Biochemist: This site is a stretch of helical surface with a greasy middle, F114 and M115, ringed by charge and polarity: D111, E141, E62, K54, K65 and several glutamines. A binder has to cover the middle without burying unpaired charge at the rim. The target is the FtsK domain-containing protein from Halobacillus dabanensis, possibly one domain of it. Residues in both chains are numbered sequentially as shown.

Target sequence: MNKYFQKKVDHELFIIDPKRTDVYQMAKFTIGIDHTADKTNSINLIKQFHDRMKKRQNELQEYFKSNRNKTYKDAGLPALFMLIDEFGALRESWKTLAKKERDEVDSILSDVAFMGRQLGCILWVATQQMNAQTMPTAIREQLVLKIALGDSDEQTYRTLFSSGVEIPPVLFTAGQGIYSYPGLAGTEKPRLLTVPYCSFLN

The binder is a nanobody, and this is our first baseline: QVQLVESGGGLVQAGGSLRLSCAASGIEGFFPMMAWYRQDPGKQRALVARILLGGSTYYDDSVKGRFTISRDNAKNTVHLQMNSLKPEDTAVYYCNAQRSSSGDDYWGQGTQVTVSS

This is the structural model for those sequences.
């Protein structure tokens, strides 16, 4: 098993699963409780991820002076990924916080989304429904790779890809969908995607 | 439409201080990144300092400890406090802002800073 799926990576994964699904339970045992959050400790984990990014920014400051067009990958550093499942639900749970605290979290996510590609601190956001009110523009504009999996309604496709997008007349099952990644060939309309199932043994 | 307007440049004696300001208009919301660049005659623009929405900063080594970048998010305004100015700091200073790391750059018209001996 591991030999056929082995990747030579020291990547770190942080997961926020606000509804405590099976993903939350699996993540606690595979990536650790200090890298896993539900909605009640999500902001603390986001702040920790941001602190890791700031530390990496300091570490790479000298490297980037001589290597302006380079990224963390060229410096030989692994990626840090943060997956936020059900982002819309997570943001709804924050509405009980003071405005100052909500603005701080949004600013942190904006910073991560803006700098993440160069520093290898990559934000991945998943939601079952997306509309203009659930995803702040400052964050959405930084997300270049866009993927819709499974069957979605027309409003979700138009919000994610644009109002003029052509949706293939195909029923999607689990792991099937469409994606858009500007700069890749054929970006004038979304492309079909099938994602593999991955299991983590530890 | 987006406009960036610089102010605060001028002539100053070596050792003196200036404060540059750049006000952004014509945008809903705020820029995730705002920055100051400078251009010496006959050279390309070079990054002087940059500040992110969450307050993270970067400074070129030649200005560290002498220059401070700050921003007022509510006003979409960025400032550069320039202390201990040297003749080598003489340049046109440009305000820069980005809405995304892969998207549009916006530039001001520039403001002249001249530091005399």
């Amino acid at each position: 098993m591991n030999k056929y799926f082995q990747k030579k990576v020291d990547h770190e994964l942080f997961i926020i699963d606000p509804k405590r699904t099976d993903v939350y339970q699996m993540a606690k045992f595979t990536i650790g409780i200090d890298h896993t959050a539900d909605k009640t400790n999500s902001i603390n984990l986001i702040k920790q991820f941001h602190d890791r990014m700031k530390k990496r920014q300091n570490e790479l400051q000298e490297y980037f002076k001589s290597n302006r067009n380079k990224t963390y990958k060229d410096a030989g550093l692994p990626a840090l990924f943060m997956l936020i499942d059900e982002f819309g639900a997570l943001r709804e749970s924050w509405k009980t916080l003071a405005k100052k605290e909500r603005d701080e979290v949004d600013s942190i996510l904006s910073d991560v989304a803006f700098m993440g590609r160069q520093l290898g601190c990559i934000l991945w956001v998943a939601t079952q429904q997306m509309n203009a009110q659930t995803m702040p523009t400052a964050i959405r504009e930084q997300l270049v790779l866009k993927i819709a999996l499974g069957d979605s309604d027309e409003q979700t496709y138009r919000t994610l890809f644009s109002s003029g997008v052509e949706i293939p007349p195909v029923l999607f099952t689990a792991g099937q969908g469409i994606y858009s990644y500007p700069g890749l060939a054929g970006t004038e309309k979304p492309r079909l995607l099938t994602v593999p199932y991955c299991s983590f043994l530890n | 439409q987006v406009q960036l307007v610089e102010s605060g440049g001028g002539l100053v004696q070596a050792g003196g201080s200036l404060r540059l300001s750049c006000a952004a208009s014509g945008i809903e919301g705020f820029f995730p990144m705002m920055a100051w660049y400078r251009q010496d005659p006959g050279k390309q623009r070079a990054l002087v300092a940059r500040i992110l929405l969450g307050g993270s900063t970067y400074y070129d080594d030649s200005v560290k400890g002498r220059f401070t970048i700050s921003r007022d998010n509510a006003k979409n305004t960025v400032h550069l406090q320039m202390n201990s100015l040297k003749p080598e700091d003489t340049a046109v200073y440009y305000c820069n802002a980005q809405r995304s790391s892969s998207g549009d750059d916006y530039w001001g018209q520039g403001t002249q800073v001249t530091v005399s001996s």

Structural biologist: Both the structures and the effects on binding here are computed estimates, and no experiment has tested them. In the starting model, the binder's P32 and M33 (CDR1), L52 (CDR2) and Q98 and S101 (CDR3) lie against the target's F114. At the rim, the binder's R99 pairs with E141 and its D61 with K65.

Biochemist: Round one is P32L+S101M, two larger aliphatic side chains facing F114. Suppose both were introduced into the binder. What would happen to its binding?

Structural biologist: It would probably weaken, so the starting design stays the baseline. P32 and S101 both touch F114, and the backbone of S101 also hydrogen-bonds to Q142. With the replacements, the model gives no placement reliable enough to read contacts from, so the cause stays open.

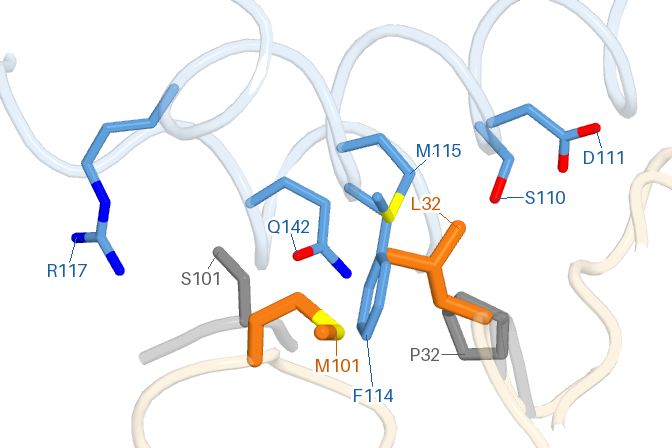
Close-up of P32L and S101M laid onto the earlier pose, old side chains gray, new ones orange, and target residues including F114, M115 and Q142 blue. These views use one predicted model apiece and draw its polar contacts as dashes; some don't hold up in repeat predictions, and the text doesn't count them.

Biochemist: Next, G55L+S56N in CDR2 with S101D in CDR3. Is this variant worse at binding the target than the baseline?

Structural biologist: Yes, it is predicted to be worse, and the baseline stands. G55 and S56 make only marginal contact with the target, near D111, while S101 sits on F114. The new pose is too uncertain to interpret. One plausible contributor is D101, since a negative charge is a poor match for an aromatic ring.

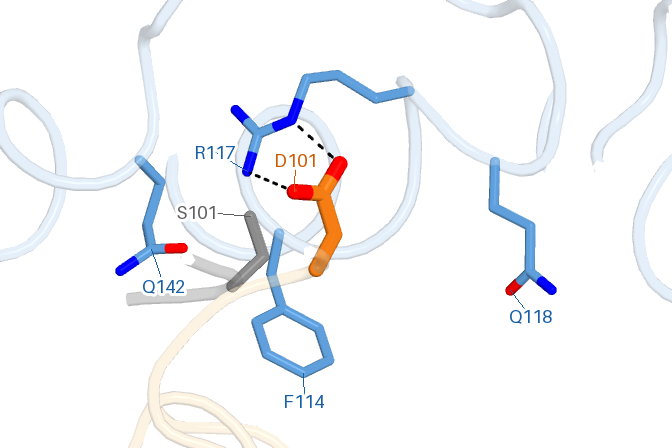
Close-up of S101D, with target residues F114, R117, Q118 and Q142.

Biochemist: Now P32A in CDR1, G54S in CDR2 and S100T in CDR3. Up, down or flat?

Structural biologist: Up, by prediction, and all three carry forward. A32 still rests on F114. G54 offers D111 a backbone hydrogen bond; S54 keeps it, adds one from its side chain and touches S107. T100 now sits against E141 and Q142, where S100 had slight contact. The backbone bond from S101 to Q142 is lost. The added polar contact with D111 may help, but the three replacements can't be separated.

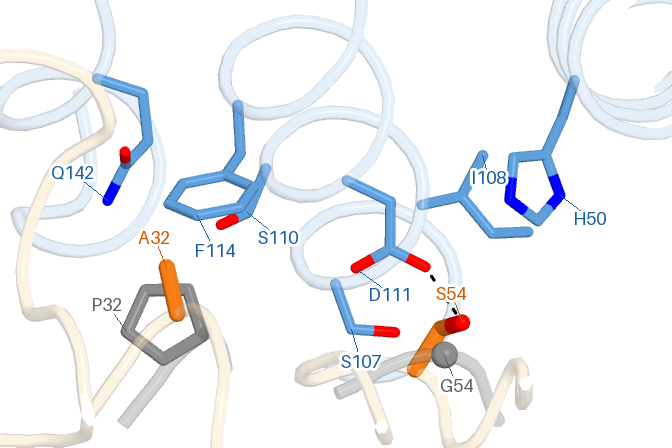
Close-up of P32A and G54S, with target residues including S107, D111 and F114.

Biochemist: On that new baseline, S56M in CDR2 and S101Y in CDR3. True or false: the pair strengthens binding to the target?

Structural biologist: True; binding is predicted to improve by a large margin, and both are kept. S56 hardly reaches the target, whereas M56 lies across H50, M53, K54 and Q57. Y101 stays on F114, now with an aromatic ring. The binder's R50 also gains a hydrogen bond to Q57 and contact with M115. The likely reason is more buried nonpolar surface, though the two shares are unknown.

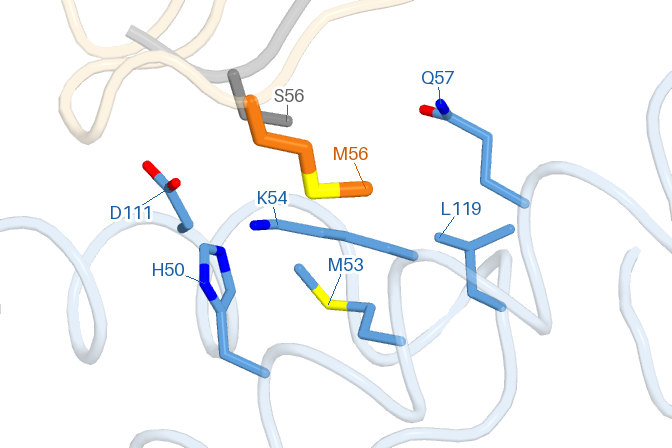
Close-up of S56M, with target residues including H50, M53, K54 and Q57.

Biochemist: M56F+T57L in CDR2, plus R99T in CDR3. Stronger binder, weaker binder, or no change?

Structural biologist: Weaker binder, by a wide predicted margin, so the baseline holds. M56 covers that four-residue patch, T57 gives Q57 a backbone hydrogen bond, and R99 forms a salt bridge with E141. No dependable pose remains. Threonine carries no charge to pair with E141, which may be part of the loss.

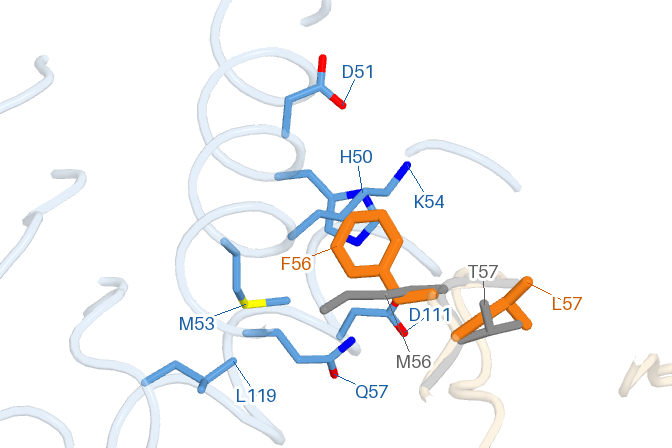
Close-up of M56F and T57L laid onto the earlier pose, with target residues including H50, M53, K54 and Q57.

Biochemist: L53I+Y58W in CDR2 and Y101H in CDR3. Suppose they were introduced together. What would happen?

Structural biologist: Binding would probably weaken, and the baseline is unchanged. Yet the contacts look nearly the same: position 53 still touches S107 and bonds to D111 through its backbone, position 58 still covers Q57 and Q61, and H101 stays on F114 while gaining a backbone hydrogen bond to Q142. Nothing in that list explains the drop.

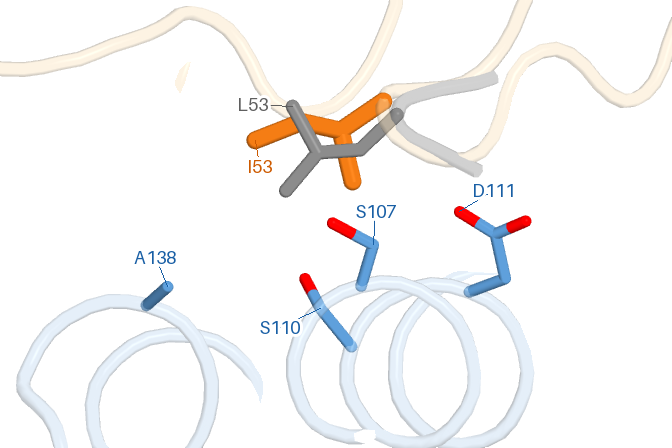
Close-up of L53I, with target residues S107, S110, D111 and A138.

Biochemist: S54G in CDR2, which restores the original glycine, with Q98K in CDR3. Is this variant worse than the baseline?

Structural biologist: No, it is predicted to be better, and both are carried forward. On paper it gives things up: the side chain of S54 leaves D111, S107 and I108, and K98 no longer touches F114 as Q98 does. In return, the backbones of G55 and M56 join G54 in hydrogen-bonding to D111, and Y101 reaches M115. Those backbone bonds may outweigh the lost side-chain contacts.

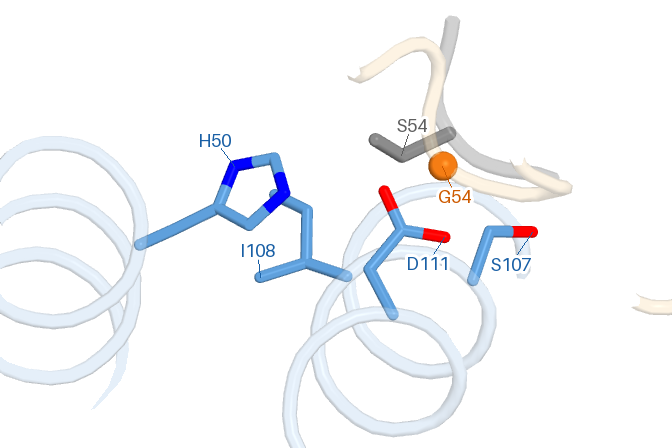
Close-up of S54G, with target residues H50, S107, I108 and D111.

Biochemist: F30L in CDR1, R50K in CDR2 and Y101L in CDR3. Up, down or flat?

Structural biologist: Down, by prediction; the baseline stays. Position 30 has no steady contact before or after. R50 hydrogen-bonds to Q57 and lies on M115, but K50 keeps only a trace of the latter. Y101 touches F114 and M115 and hydrogen-bonds to Q118; L101 keeps F114 alone. Leucine's side chain cannot hydrogen-bond, which plausibly contributes.

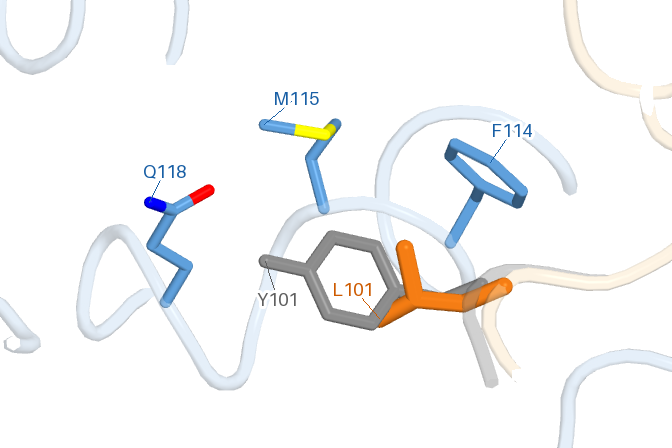
Close-up of Y101L, with target residues F114, M115 and Q118.

Biochemist: A32S in CDR1, G54E in CDR2, T100A in CDR3. True or false: this set strengthens binding?

Structural biologist: False; binding is predicted to get much weaker, and the baseline remains. The modelled binder moves to another place, where E54 pairs with the target's R52 and R56, S32 touches G76 and L77, and A100 touches A75. At the original site E54 would face D111, so repulsion between like charges may help drive the shift.

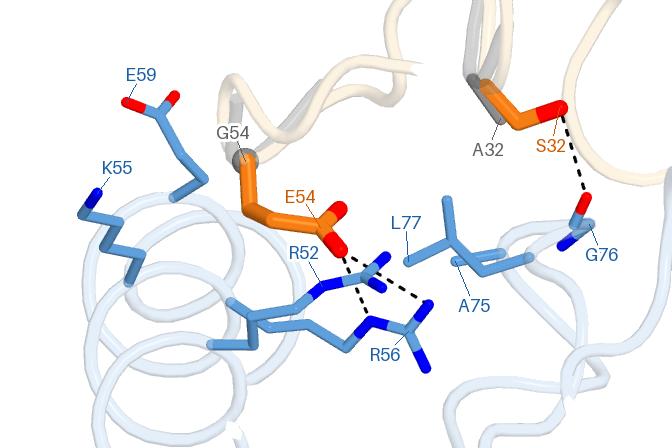
Close-up of A32S and G54E in the new pose with the old binder laid onto it, with target residues including R52, R56, G76 and L77.

Biochemist: A32I in CDR1 and T100N in CDR3. Stronger, weaker, or no change?

Structural biologist: Weaker, again by a wide predicted margin, so neither is kept. I32 holds F114 and even adds Q142, but N100 nearly loses E141. Nearby, R99 drops its salt bridge with E141 and its backbone bond to Q142, and Y101 leaves M115. The bulk of isoleucine may disturb CDR3, though N100 could equally be involved.

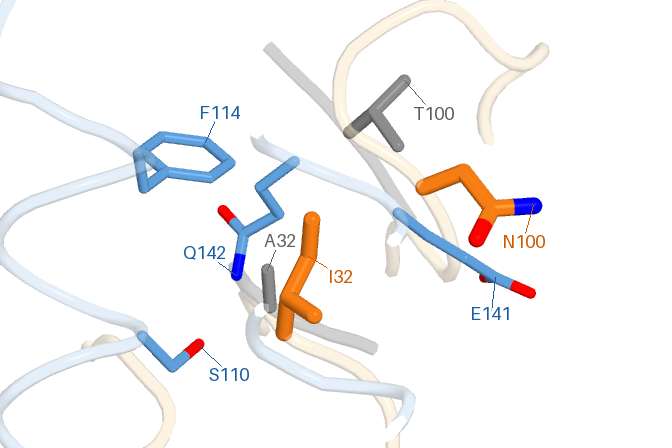
Close-up of A32I and T100N, with target residues S110, F114, E141 and Q142.

Biochemist: Y58N in CDR2 with R99T in CDR3. Suppose both went in. What would happen to binding?

Structural biologist: It would likely weaken severely, and the baseline stays. Y58 spans Q57 and Q61, while N58 only grazes Q57. T99 loses the salt bridge with E141 and keeps slight contact with Q142. T100 picks up Q142, but Y101 loses M115. Losing the positive charge opposite E141 is a reasonable suspect, alongside the smaller side chain at 58.

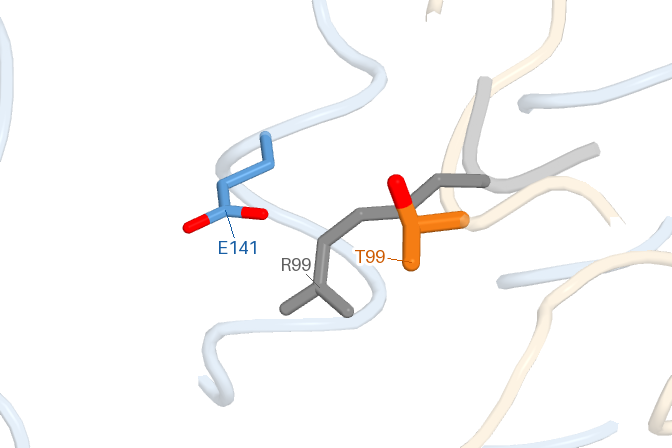
Close-up of R99T, with target residue E141.

Biochemist: L52I+Y58V, both in CDR2. Is this variant worse than the baseline?

Structural biologist: Yes, it is predicted to be far worse, and the baseline holds. L52 fills a spot against D111, F114 and M115, and Y58 covers Q57 and Q61. The variant has no trustworthy pose. Valine is smaller than tyrosine and has no ring to spread over the glutamines, which may matter; the part played by L52I is unclear.

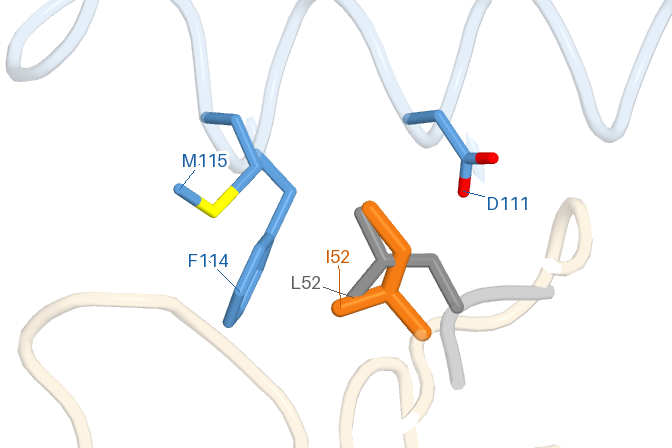
Close-up of L52I, with target residues D111, F114 and M115.

Biochemist: F30R in CDR1 and T57A in CDR2. Up, down or flat?

Structural biologist: Flat, by prediction, so the baseline is left as it is. Position 30 makes no steady contact as either residue. T57 reaches Q57 through its backbone, and A57 keeps that bond, which probably explains why losing the side chain costs so little. G54 also gains a backbone-to-backbone hydrogen bond with S107.

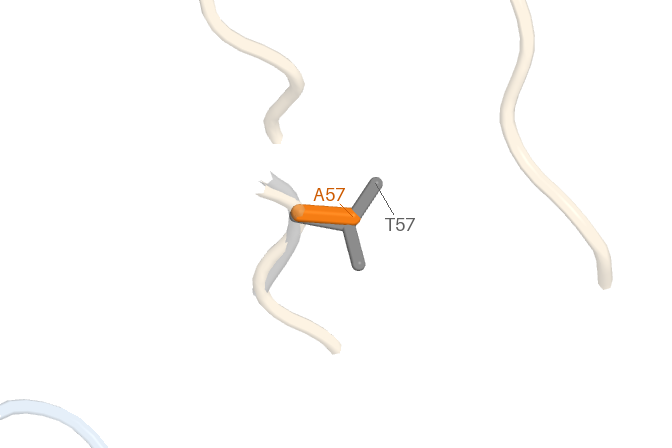
Close-up of T57A, with no target residue close enough to be drawn.

Biochemist: R50N+G55V+Y59N, all in CDR2. True or false: they strengthen binding?

Structural biologist: False; binding is predicted to fall sharply, and the baseline stays. R50 hydrogen-bonds to Q57 and lies on M115, while G55 and Y59 give backbone bonds to D111 and Q61. The model no longer settles on a pose. Asparagine is shorter than arginine and may not span Q57 and M115, but three changes at once leave the blame shared.

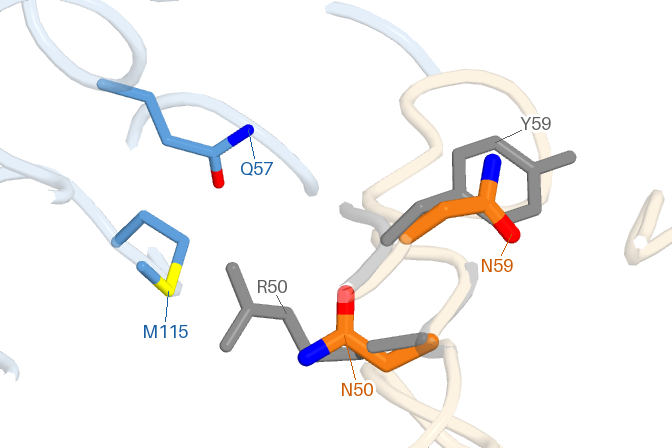
Close-up of R50N and Y59N laid onto the earlier pose, with target residues Q57 and M115.

Biochemist: A32P, K98Q and T100S, which return three positions to their original residues. Stronger, weaker, or no change?

Structural biologist: Weaker binder, by prediction, and the baseline keeps A32, K98 and T100. P32 still touches F114, and Q98 regains it. But S100 leaves E141 for slight contact with F114 and Q142, and the binder's K64 loses its hydrogen bond to Q61. Serine is a little smaller than threonine, which may account for the thinner contact at 100.

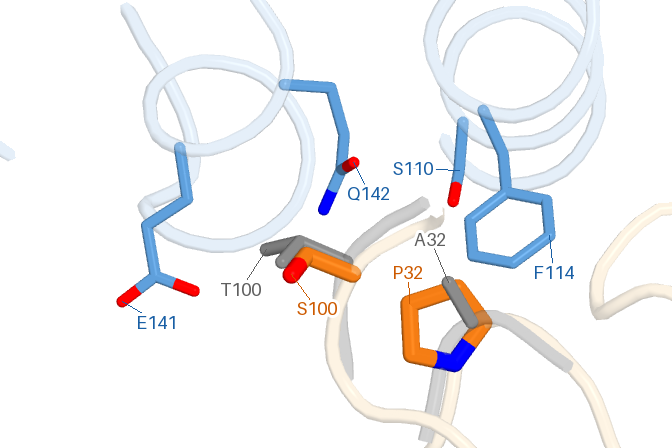
Close-up of A32P and T100S, with target residues S110, F114, E141 and Q142.

Biochemist: L52I+Y58H in CDR2 with R99Y in CDR3. Suppose they were introduced. What would happen?

Structural biologist: Binding would probably weaken badly, so the baseline stands. The replacements touch the contact with F114 and M115, the cover over Q57 and Q61, and the salt bridge with E141, and no reliable pose survives. Tyrosine is neutral at this pH range, so it cannot replace arginine's charge pairing, a likely part of the loss.

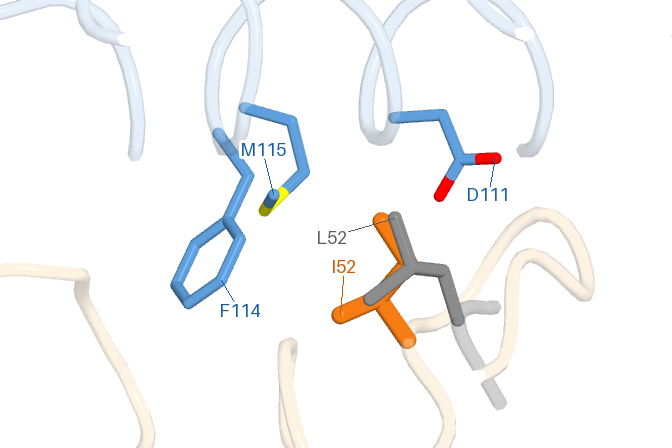
Close-up of L52I, with target residues D111, F114 and M115.

Biochemist: L52F+G54A in CDR2 and R99P in CDR3. Is this variant worse than the baseline?

Structural biologist: Yes, much worse by prediction, and none of it is kept. L52 sits on D111, F114 and M115, G54 gives D111 a backbone bond, and R99 holds E141. Again the pose can't be relied on. Proline has no charge for E141, which may contribute, while the effects of F52 and A54 can't be singled out.

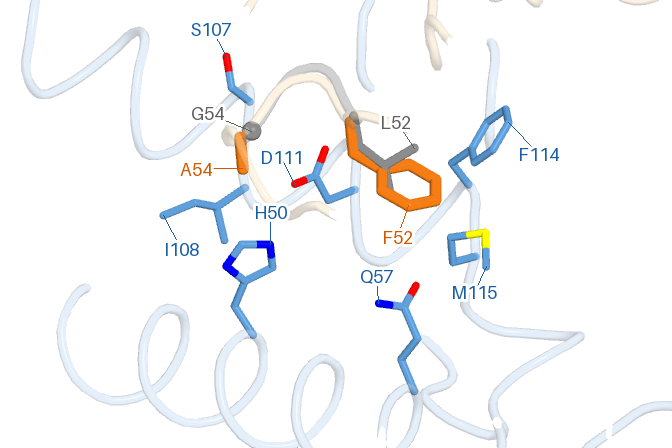
Close-up of L52F and G54A laid onto the earlier pose, with target residues including H50, D111, F114 and M115.

Biochemist: So which design comes out on top?

Structural biologist: The baseline set by S54G+Q98K. It differs from the start by P32A, S56M, Q98K, S100T and S101Y, and is predicted to bind far better.

Best design: QVQLVESGGGLVQAGGSLRLSCAASGIEGFFAMMAWYRQDPGKQRALVARILLGGMTYYDDSVKGRFTISRDNAKNTVHLQMNSLKPEDTAVYYCNAKRTYSGDDYWGQGTQVTVSS

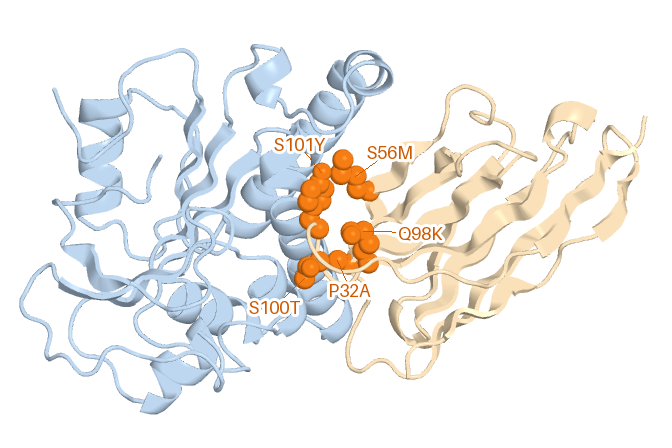
The whole complex, target pale blue and binder pale orange, with the side chains that differ from the start as orange spheres.

Biochemist: What does this target want from a binder, then?

Structural biologist: The predictions favor a nonpolar center with a polar, correctly charged rim. Over F114 and M115, they favor L52, a small A32 and an aromatic Y101 that can also hydrogen-bond to Q118. Every set that changed L52, or put proline, serine or a larger aliphatic at 32 in place of alanine, scored lower in prediction.

At the rim, keep R99 opposite E141: all four sets that replaced it were predicted far worse, though never alone. R50 suits Q57 and M115, M56 suits the patch around M53 and K54, and Y58 suits Q57 and Q61. T100 is favored beside E141.

Near D111, keep the loop at 54 and 55 small, so its backbone can hydrogen-bond. Serine at 54 was acceptable; avoid glutamate there, where like charge is a concern. Positions 30 and 57 look more permissive, since F30R+T57A changed little. Most replacements were tested in groups, so these are leanings, not isolated effects.